# A nanobody against a Bacteroidota ATPase

The surface this nanobody covers is a patchwork of loops, strands and helix in which acidic side chains lie beside aromatic ones. The target is an ATPase from a Bacteroidota bacterium, possibly a single domain of it.

Target: MGTIKQEHFIKAPAEDIYNALVNPFAIELWSGYPARMSEEEGSEFEIWEGDIAGRNLKFEKNRMIQQEWYFGEQEESSVVTIWLYKEKKGTRIKLEHTHVPDSEMEEMEKGWKRYYFDALKHYFEE

Starting nanobody: DVQLVESGGGLVHPGGSLRLSCAASGRTSTLNIMGWFRQAPGKDREFVAAIHLVTGRTYYADSVQGRFTISRDNDKNSVYLQMNSLKPEDTAVYYCAAKSIVGLPISSPEGRYWGRGTQVTVSS

The two are predicted to dock like this:
Amino acid sequence: MGTIKQEHFIKAPAEDIYNALVNPFAIELWSGYPARMSEEEGSEFEIWEGDIAGRNLKFEKNRMIQQEWYFGEQEESSVVTIWLYKEKKGTRIKLEHTHVPDSEMEEMEKGWKRYYFDALKHYFEE
Amino acid sequence: DVQLVESGGGLVHPGGSLRLSCAASGRTSTLNIMGWFRQAPGKDREFVAAIHLVTGRTYYADSVQGRFTISRDNDKNSVYLQMNSLKPEDTAVYYCAAKSIVGLPISSPEGRYWGRGTQVTVSS
Repeated sequence: MGTIKQEHFIKAPAEDIYNALVNPFAIELWSGYPARMSEEEGSEFEIWEGDIAGRNLKFEKNRMIQQEWYFGEQEESSVVTIWLYKEKKGTRIKLEHTHVPDSEMEEMEKGWKRYYFDALKHYFEE
Repeated sequence: DVQLVESGGGLVHPGGSLRLSCAASGRTSTLNIMGWFRQAPGKDREFVAAIHLVTGRTYYADSVQGRFTISRDNDKNSVYLQMNSLKPEDTAVYYCAAKSIVGLPISSPEGRYWGRGTQVTVSS
């Protein structure tokens, strides 16, 4: 089990980025795939048309989301936390993804950058 | 490192039923999705059905919705496809498929482990 930590910067308000992470219609626009998502603690979600599934754990409006992501049936929950920090010219984003199975670490690290944050950045910055 | 073995194919008349099985072995602990694709002669491999191994949620191609039912038995690392009301256009080789998170939707054939396939023939 490993932990992934990344930091990204997007030239958009934190409020807009937060909405893009919790609104299923926005998720489809930036990810390119249907999503099931709600801003409700305990709710299950899907993104990438079911490729990624999990459960929402906590929300701090415009500042943080926290989710469990499923990697088969594991003894310990894999937890994603995304923090948004307002800055003068945009938003700094910090990712922490704990309890990632060792066999998944390399692809998950690349996927966060390539399929998630690069797509989100493109959506806001063109 | 994941092996998938299908069974249950055969010949059946239109309107009939078959039940396919797929057993997974090897490094199965991080698999999220198991399901079925099919390939008719001269056509591309197409998505049929899938089940999420953690949530139990099911997914179906429009062409089989209401006629096919996918189910799982996690104790046996197996999934089953009950195919009812079979039509000649369901004739194909049916492949079991499995994946973890790969950054591609459930309907994409890429990034999968595959079985060898089992023939289903629906003929009058």

Numbering runs sequentially along each chain, not by an antibody scheme. The binder's CDR1 meets the target's Tyr70–Gln74 loop and Glu104, CDR2 lies against Glu46 and Tyr70, and CDR3 follows Glu49–Ile52.

All structures and binding outcomes here are computed predictions, not measurements. Each candidate carries swaps in the binder and is compared with the reference, the best design up to that point.

## 1. Thr30Ile + Val102Trp + Gly103Ala

Thr30 packs against target Pro101 and Glu104 and hydrogen-bonds to the latter, while Val102 and Gly103 hold target Asp51 through backbone bonds. The prediction reads as a large loss for binding.

Trp102 reaches target Met108, Gly111 and Tyr115, and Ala103 also meets Tyr115. Ile30, however, loses the hydrogen bond and the Pro101 contact. That loss or the tryptophan's bulk may outweigh the new packing.

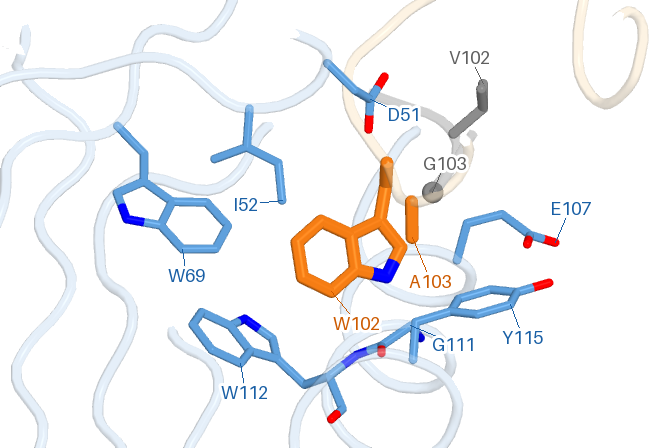
Val102Trp and Gly103Ala near target Asp51, Gly111 and Tyr115, with old side chains gray, new ones orange and target residues blue. These views use one predicted model apiece and draw its polar contacts as dashes; the text goes by what most predictions agree on, which may be fewer bonds.

## 2. Leu31Trp + Ile106Val

Leu31 only grazes target Gly72, and Ile106 rests on target Glu49 and Gly50. The pair is expected to leave the complex about as stable as before, so neither swap is kept.

Trp31 remains marginal. Val106 forms a backbone-to-backbone bond with Glu49, and binder Tyr59 settles onto Gly50. The swaps could be individually silent or could cancel.

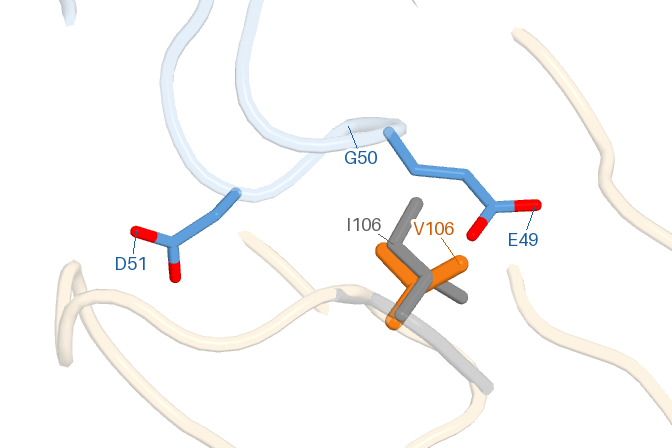
Ile106Val beside target Glu49, Gly50 and Asp51.

## 3. Asn32Gln

Asn32 hydrogen-bonds to the backbone of target Tyr70 and Gly72. The change badly hurts predicted binding.

No reliable bound arrangement emerges. Glutamine offers the same amide one carbon farther out, so these bonds probably depend on exact reach.

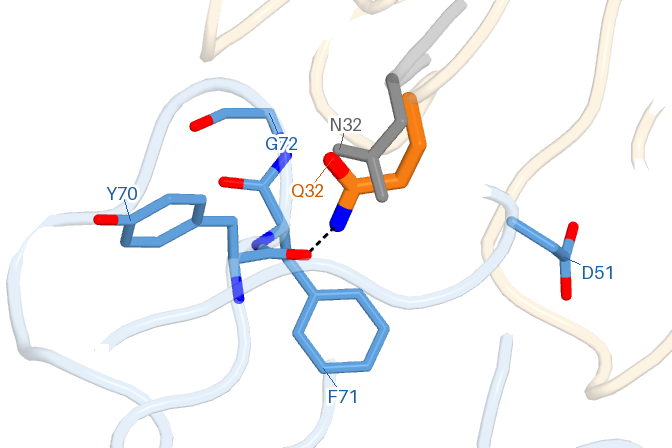
Asn32Gln beside target Tyr70, Phe71 and Gly72.

## 4. Ser29Tyr + Thr30Trp + Pro105Leu

Ser29 has a backbone bond to target Gln74, Thr30 engages target Pro101 and Glu104, and Pro105 lies on target Tyr33 and Glu49. The swaps make modelled binding much weaker.

The binder's placement becomes uncertain. Aromatic rings may crowd CDR1, and losing proline may loosen CDR3.

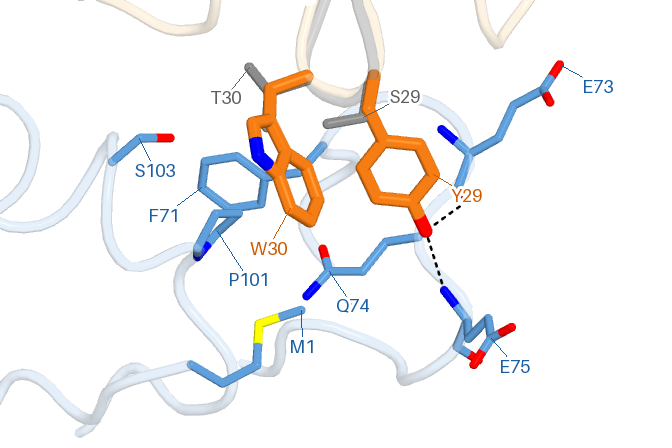
Thr30Trp and Ser29Tyr near target Glu73, Gln74 and Pro101.

## 5. Val54Met + Ile101Ser

Val54 sits against target Tyr70 and Gly72, and Ile101 against target Ile52, Phe71 and Met108. This candidate comes out as a heavy loss for predicted binding.

It has no well-defined complex. Serine would leave a greasy patch poorly covered, though the longer methionine may share the blame.

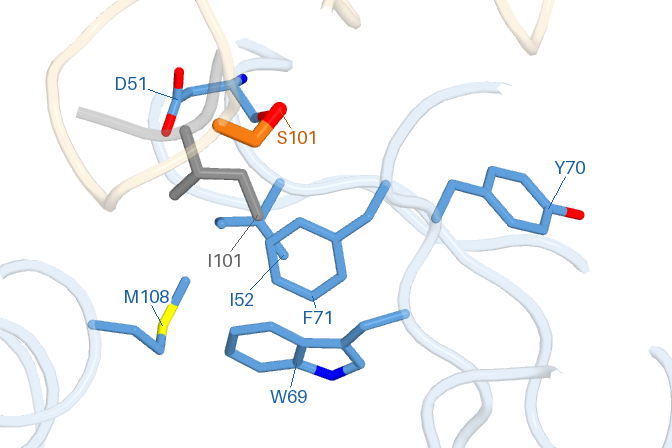
Ile101Ser among target Ile52, Phe71 and Met108.

## 6. Val54Ile

Here Val54, the neighbour of target Tyr70 and Gly72, alone grows by one carbon. The swap is expected to weaken the complex.

Ile54 keeps both partners, and binder Ser29 even gains a backbone bond with target Glu73. The contacts do not explain the decline, although a tight fit is plausible.

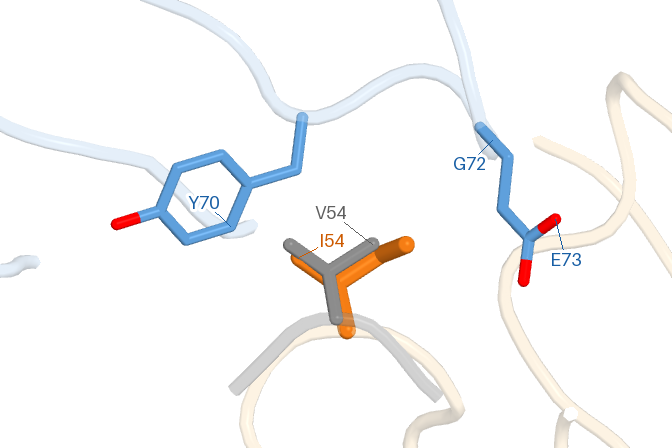
Val54Ile beside target Tyr70, Gly72 and Glu73.

## 7. Val54Phe + Pro105Ile

Val54 again leaves its seat on target Tyr70 and Gly72, and Pro105 its seat on target Tyr33 and Glu49. The change hurts computed binding severely.

No dependable docking results. Phenylalanine may be too large where isoleucine already fares poorly, but the missing proline could also matter.

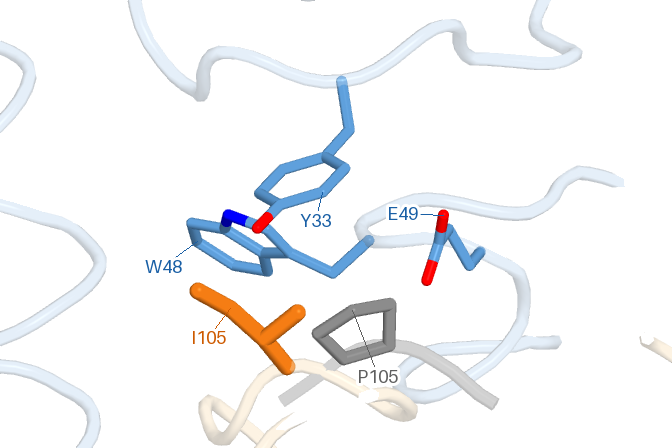
Pro105Ile near target Tyr33, Trp48 and Glu49.

## 8. Ile106Val

Ile106, lying on target Glu49 and Gly50, is now shortened on its own. This makes predicted binding stronger, and the candidate becomes the reference.

The backbone bond to Glu49 reappears, as does binder Tyr59's packing on Gly50. A smaller side chain probably lets the main chains approach. By implication, Leu31Trp offsets this benefit in candidate 2.

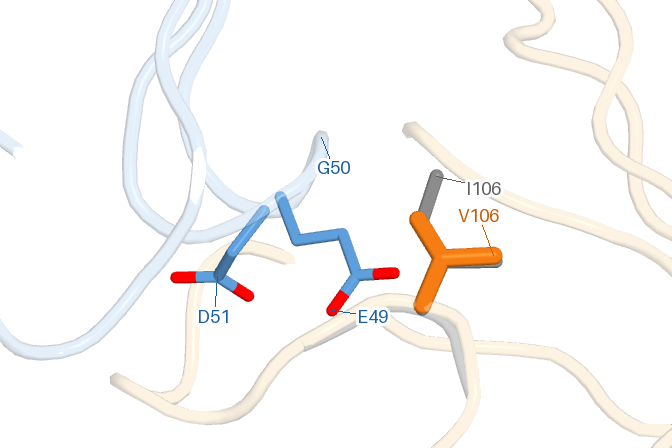
Ile106Val with target Glu49, Gly50 and Asp51.

## 9. Thr30Ser + Asn32Thr + Ile101Thr

Thr30 bonds to target Glu104, Asn32 bonds to the target's loop backbone, and Ile101 covers the hydrophobic patch around target Phe71. The modelled result is a major loss for binding.

No trustworthy complex forms. Threonine probably lacks both asparagine's reach and isoleucine's nonpolar surface, but the effects cannot be separated.

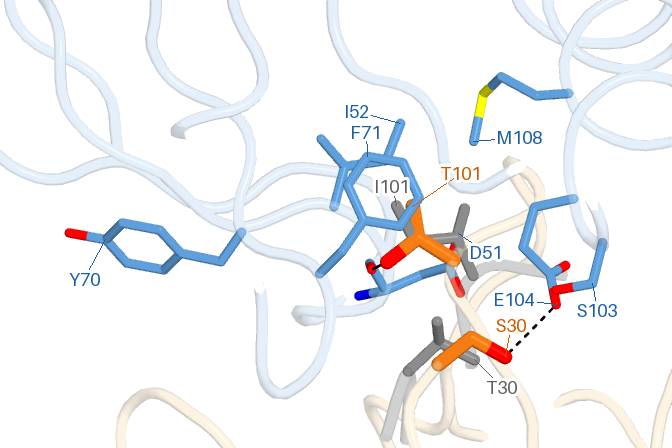
Ile101Thr and Thr30Ser near target Ile52, Phe71, Glu104 and Met108.

## 10. Thr30Ile + Ile33Gln + Gly103Lys

Thr30 offers its hydroxyl to target Glu104, Ile33 brushes target Gly50, and the Gly103 backbone bonds to target Asp51. These swaps are expected to weaken the complex greatly.

The binding mode is unresolved. Isoleucine again removes the hydroxyl, and lysine may bring a charge into largely nonpolar surroundings.

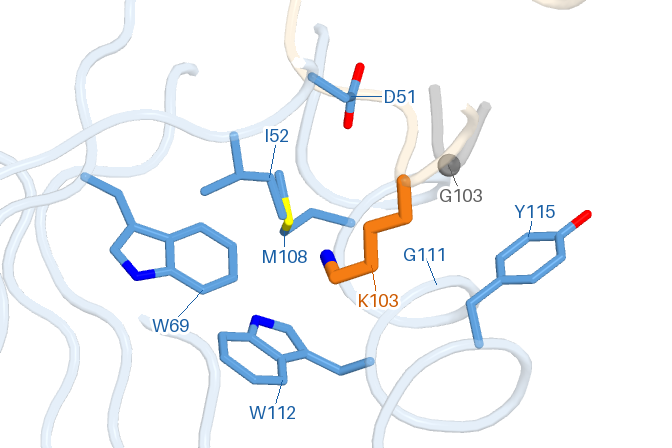
Gly103Lys near target Asp51, Trp69, Met108 and Tyr115.

## 11. Val102Thr + Leu104His

Val102 holds target Asp51 by its backbone alone, while Leu104 skims target Tyr33, Trp48 and Asp51. The change helps predicted binding, and both swaps enter the reference.

Thr102 keeps the backbone bond and adds a side-chain bond to Asp51. His104 only lightly touches target Trp48, Asp51 and Tyr115. A hydroxyl on a valine-shaped frame is the likelier source of the gain, though neither swap is tested alone.

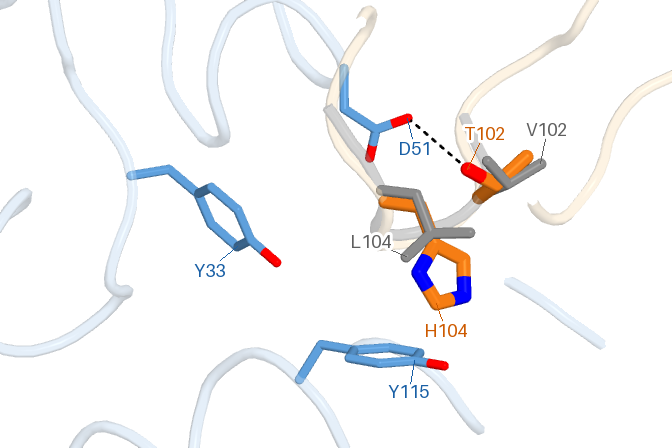
Val102Thr and Leu104His near target Tyr33, Asp51 and Tyr115.

## 12. Asn32Asp + Val106Pro

Asn32 bonds to the backbone of target Tyr70 and Gly72, and Val106 pairs its backbone with target Glu49. The swaps make computed binding far weaker.

Asp32 meets target Phe71 and keeps the Gly72 bond but loses the one to Tyr70. Pro106 packs on target Glu49 and Gly50 without the backbone bond, and binder Pro105 slips off Glu49. Each swap removes a hydrogen-bond donor, a likely cause.

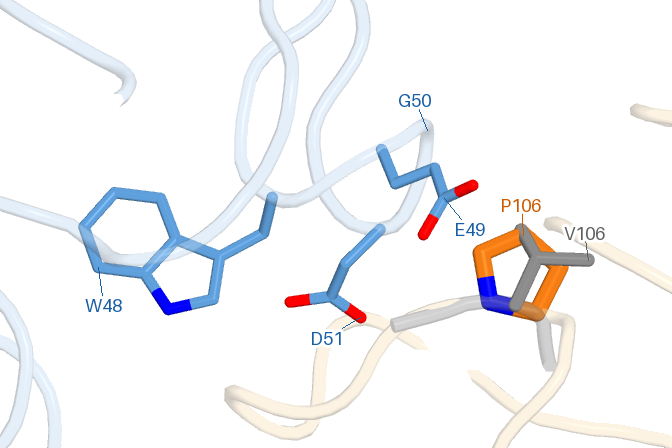
Val106Pro beside target Trp48, Glu49 and Gly50.

## 13. Ser29Arg + Asn32Tyr + Val54Ala

All three original residues grip the target's Tyr70–Gln74 loop, Ser29 and Asn32 by hydrogen bonds and Val54 by packing. Replacing them amounts to a steep loss for predicted binding.

The binder finds no convincing position. Tyrosine is unlikely to reproduce the amide's bonds, and alanine offers less packing surface.

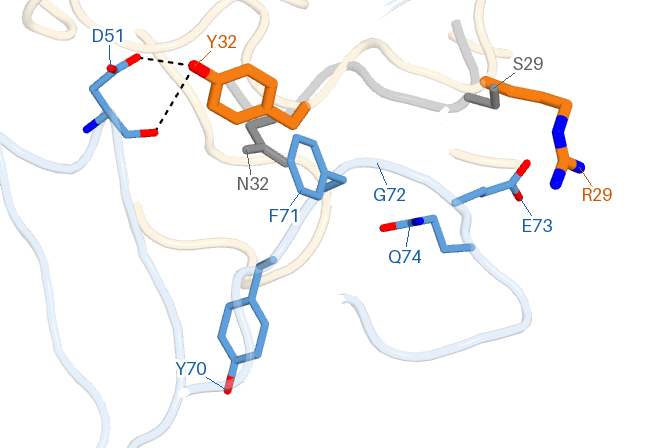
Asn32Tyr and Ser29Arg along target Tyr70, Gly72 and Gln74.

## 14. Asn32Ile + Thr55Ser

Asn32 bonds to the backbone of target Tyr70 and Gly72, while Thr55 leans on Tyr70. The pair is expected to weaken the complex sharply.

Ile32 trades those bonds for packing on target Asp51 and Phe71, and Ser55 scarcely reaches Tyr70. Binder Tyr59 loses target Gly50, and binder Ser100 loses its bond to target Glu104. Nonpolar contact seems a poor substitute for the amide.

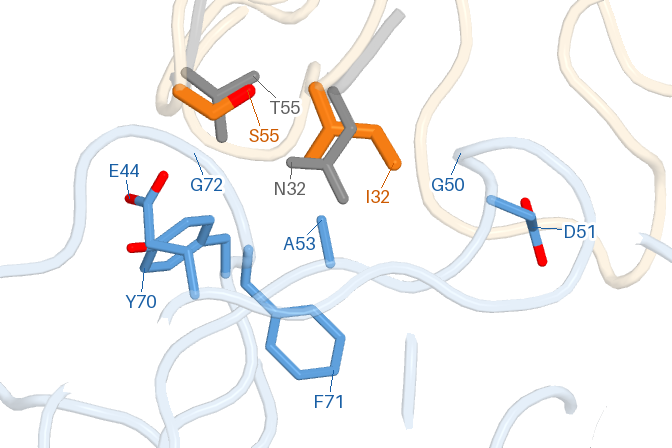
Asn32Ile and Thr55Ser near target Asp51, Tyr70 and Phe71.

## 15. Ile33Val + Gly103Phe + Arg112Tyr

Ile33 grazes target Gly50, Gly103 has only its backbone bond to target Asp51, and Arg112 makes no lasting contact. The change helps modelled binding, and all three swaps pass into the reference.

Phe103 keeps that bond, adds a backbone bond to target Trp48, and nestles among target Trp48, Ile52, Trp69, Met108, Gly111, Tyr115 and Tyr116. Val33 and Tyr112 remain peripheral. Filling this aromatic pocket, which alanine is too small and lysine too polar to do well, probably drives the gain, though no candidate isolates it.

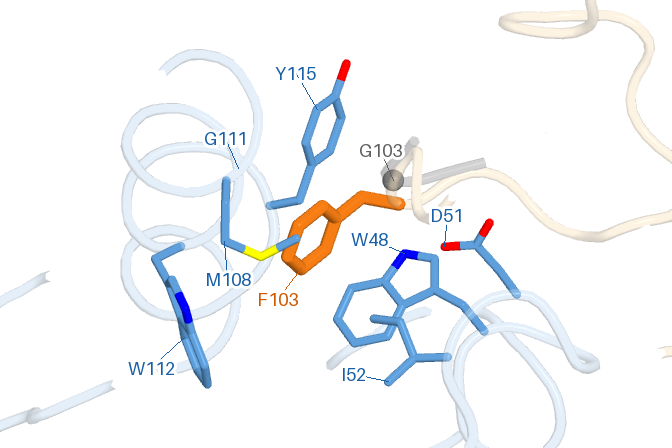
Gly103Phe among target Trp48, Ile52, Met108 and Tyr115.

## 16. Tyr59Ile

Tyr59 hydrogen-bonds to target Glu46 and packs on it and on target Gly50. The swap makes predicted binding little different and is not kept.

Ile59 touches target Glu49 instead. Binder Phe103 gains target Trp112 but loses its bond to target Trp48, which binder Pro105 and Val106 now engage. These adjustments may compensate for the missing tyrosine.

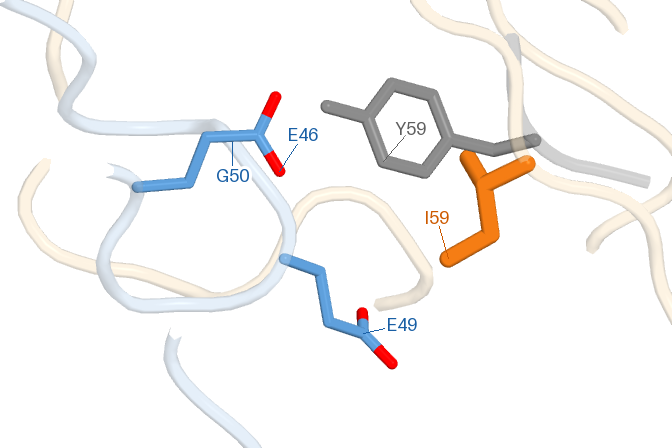
Tyr59Ile near target Glu46, Glu49 and Gly50.

## 17. Thr30Ser

Thr30 touches target Pro101 and Glu104 and hydrogen-bonds to the glutamate. The swap is essentially a non-event for computed binding, and the reference stands.

Ser30 preserves these contacts, suggesting that the hydroxyl matters more than the methyl. This swap is therefore an unlikely culprit in candidate 9.

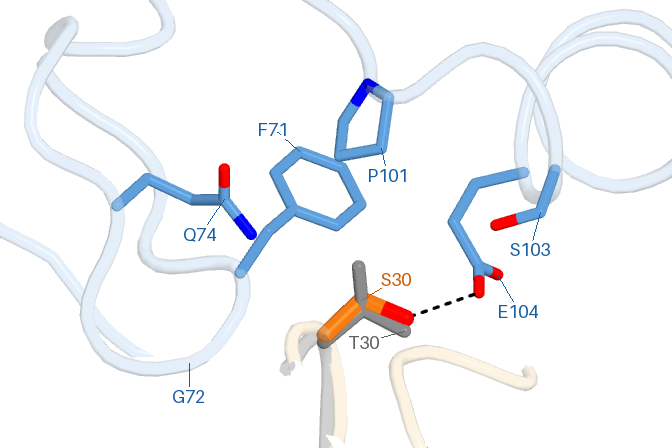
Thr30Ser beside target Pro101 and Glu104.

## 18. His52Asp + Ser100Asp

His52 packs against target Ala53 and Tyr70, and Ser100 hydrogen-bonds to target Glu104. The pair is expected to weaken the complex and is not adopted.

Asp52 loses the packing, and Asp100 puts a negative charge beside Glu104. Binder Ile101 also parts from target Trp69. Repulsion and lost ring contact probably both contribute.

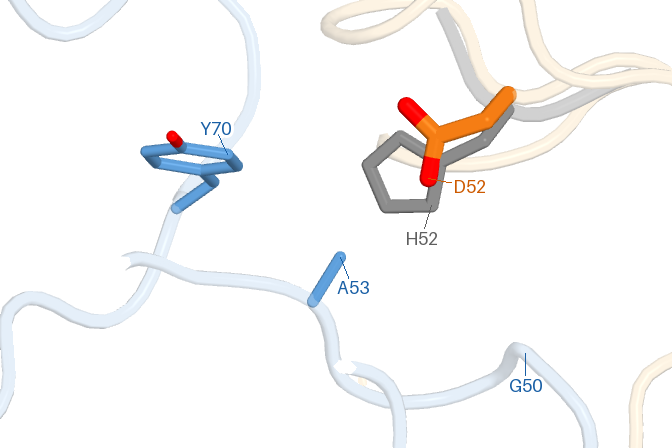
His52Asp near target Gly50, Ala53 and Tyr70.

## What the target favors

The best design is candidate 15, carrying Ile33Val + Val102Thr + Gly103Phe + Leu104His + Ile106Val + Arg112Tyr.

Final nanobody: DVQLVESGGGLVHPGGSLRLSCAASGRTSTLNVMGWFRQAPGKDREFVAAIHLVTGRTYYADSVQGRFTISRDNDKNSVYLQMNSLKPEDTAVYYCAAKSITFHPVSSPEGYYWGRGTQVTVSS

It is predicted to bind far better than the start, with a confidently modelled interface in which binder His104 hydrogen-bonds to target Tyr115.

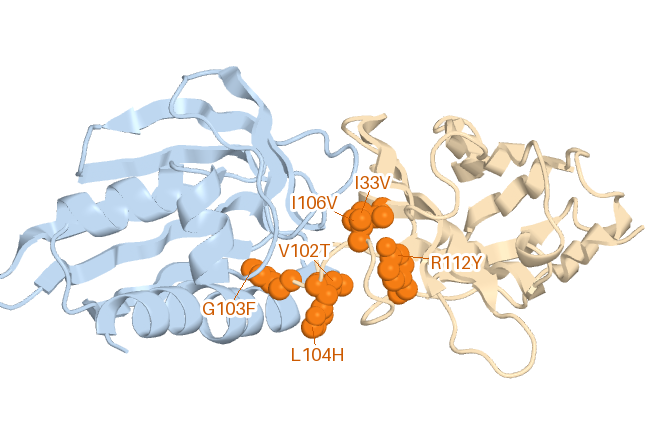
The final complex, with the target pale blue, the binder pale orange and side chains that differ from the start as orange spheres.

In the binder's CDR3, the predictions favor a hydrophobic Ile101, a hydroxyl at 102 for target Asp51, and an aromatic ring at 103 for the pocket around target Trp48 and Tyr115. They also favor a compact residue at 106 whose backbone can bond to target Glu49.

In CDR1 and CDR2, they favor a small hydroxyl residue at binder position 30, asparagine at 32, and valine at 54, with His52 and Thr55 against target Tyr70. Binder Arg57 and Lys99 form salt bridges to target Glu46 and Asp51, though neither is varied. Position 59 tolerates isoleucine.

The predictions argue against replacing binder Asn32 or enlarging Val54. On the evidence of combined swaps only, they also discourage a polar residue at 101, removing Pro105, placing proline at 106, and adding acidic side chains against this already acidic surface.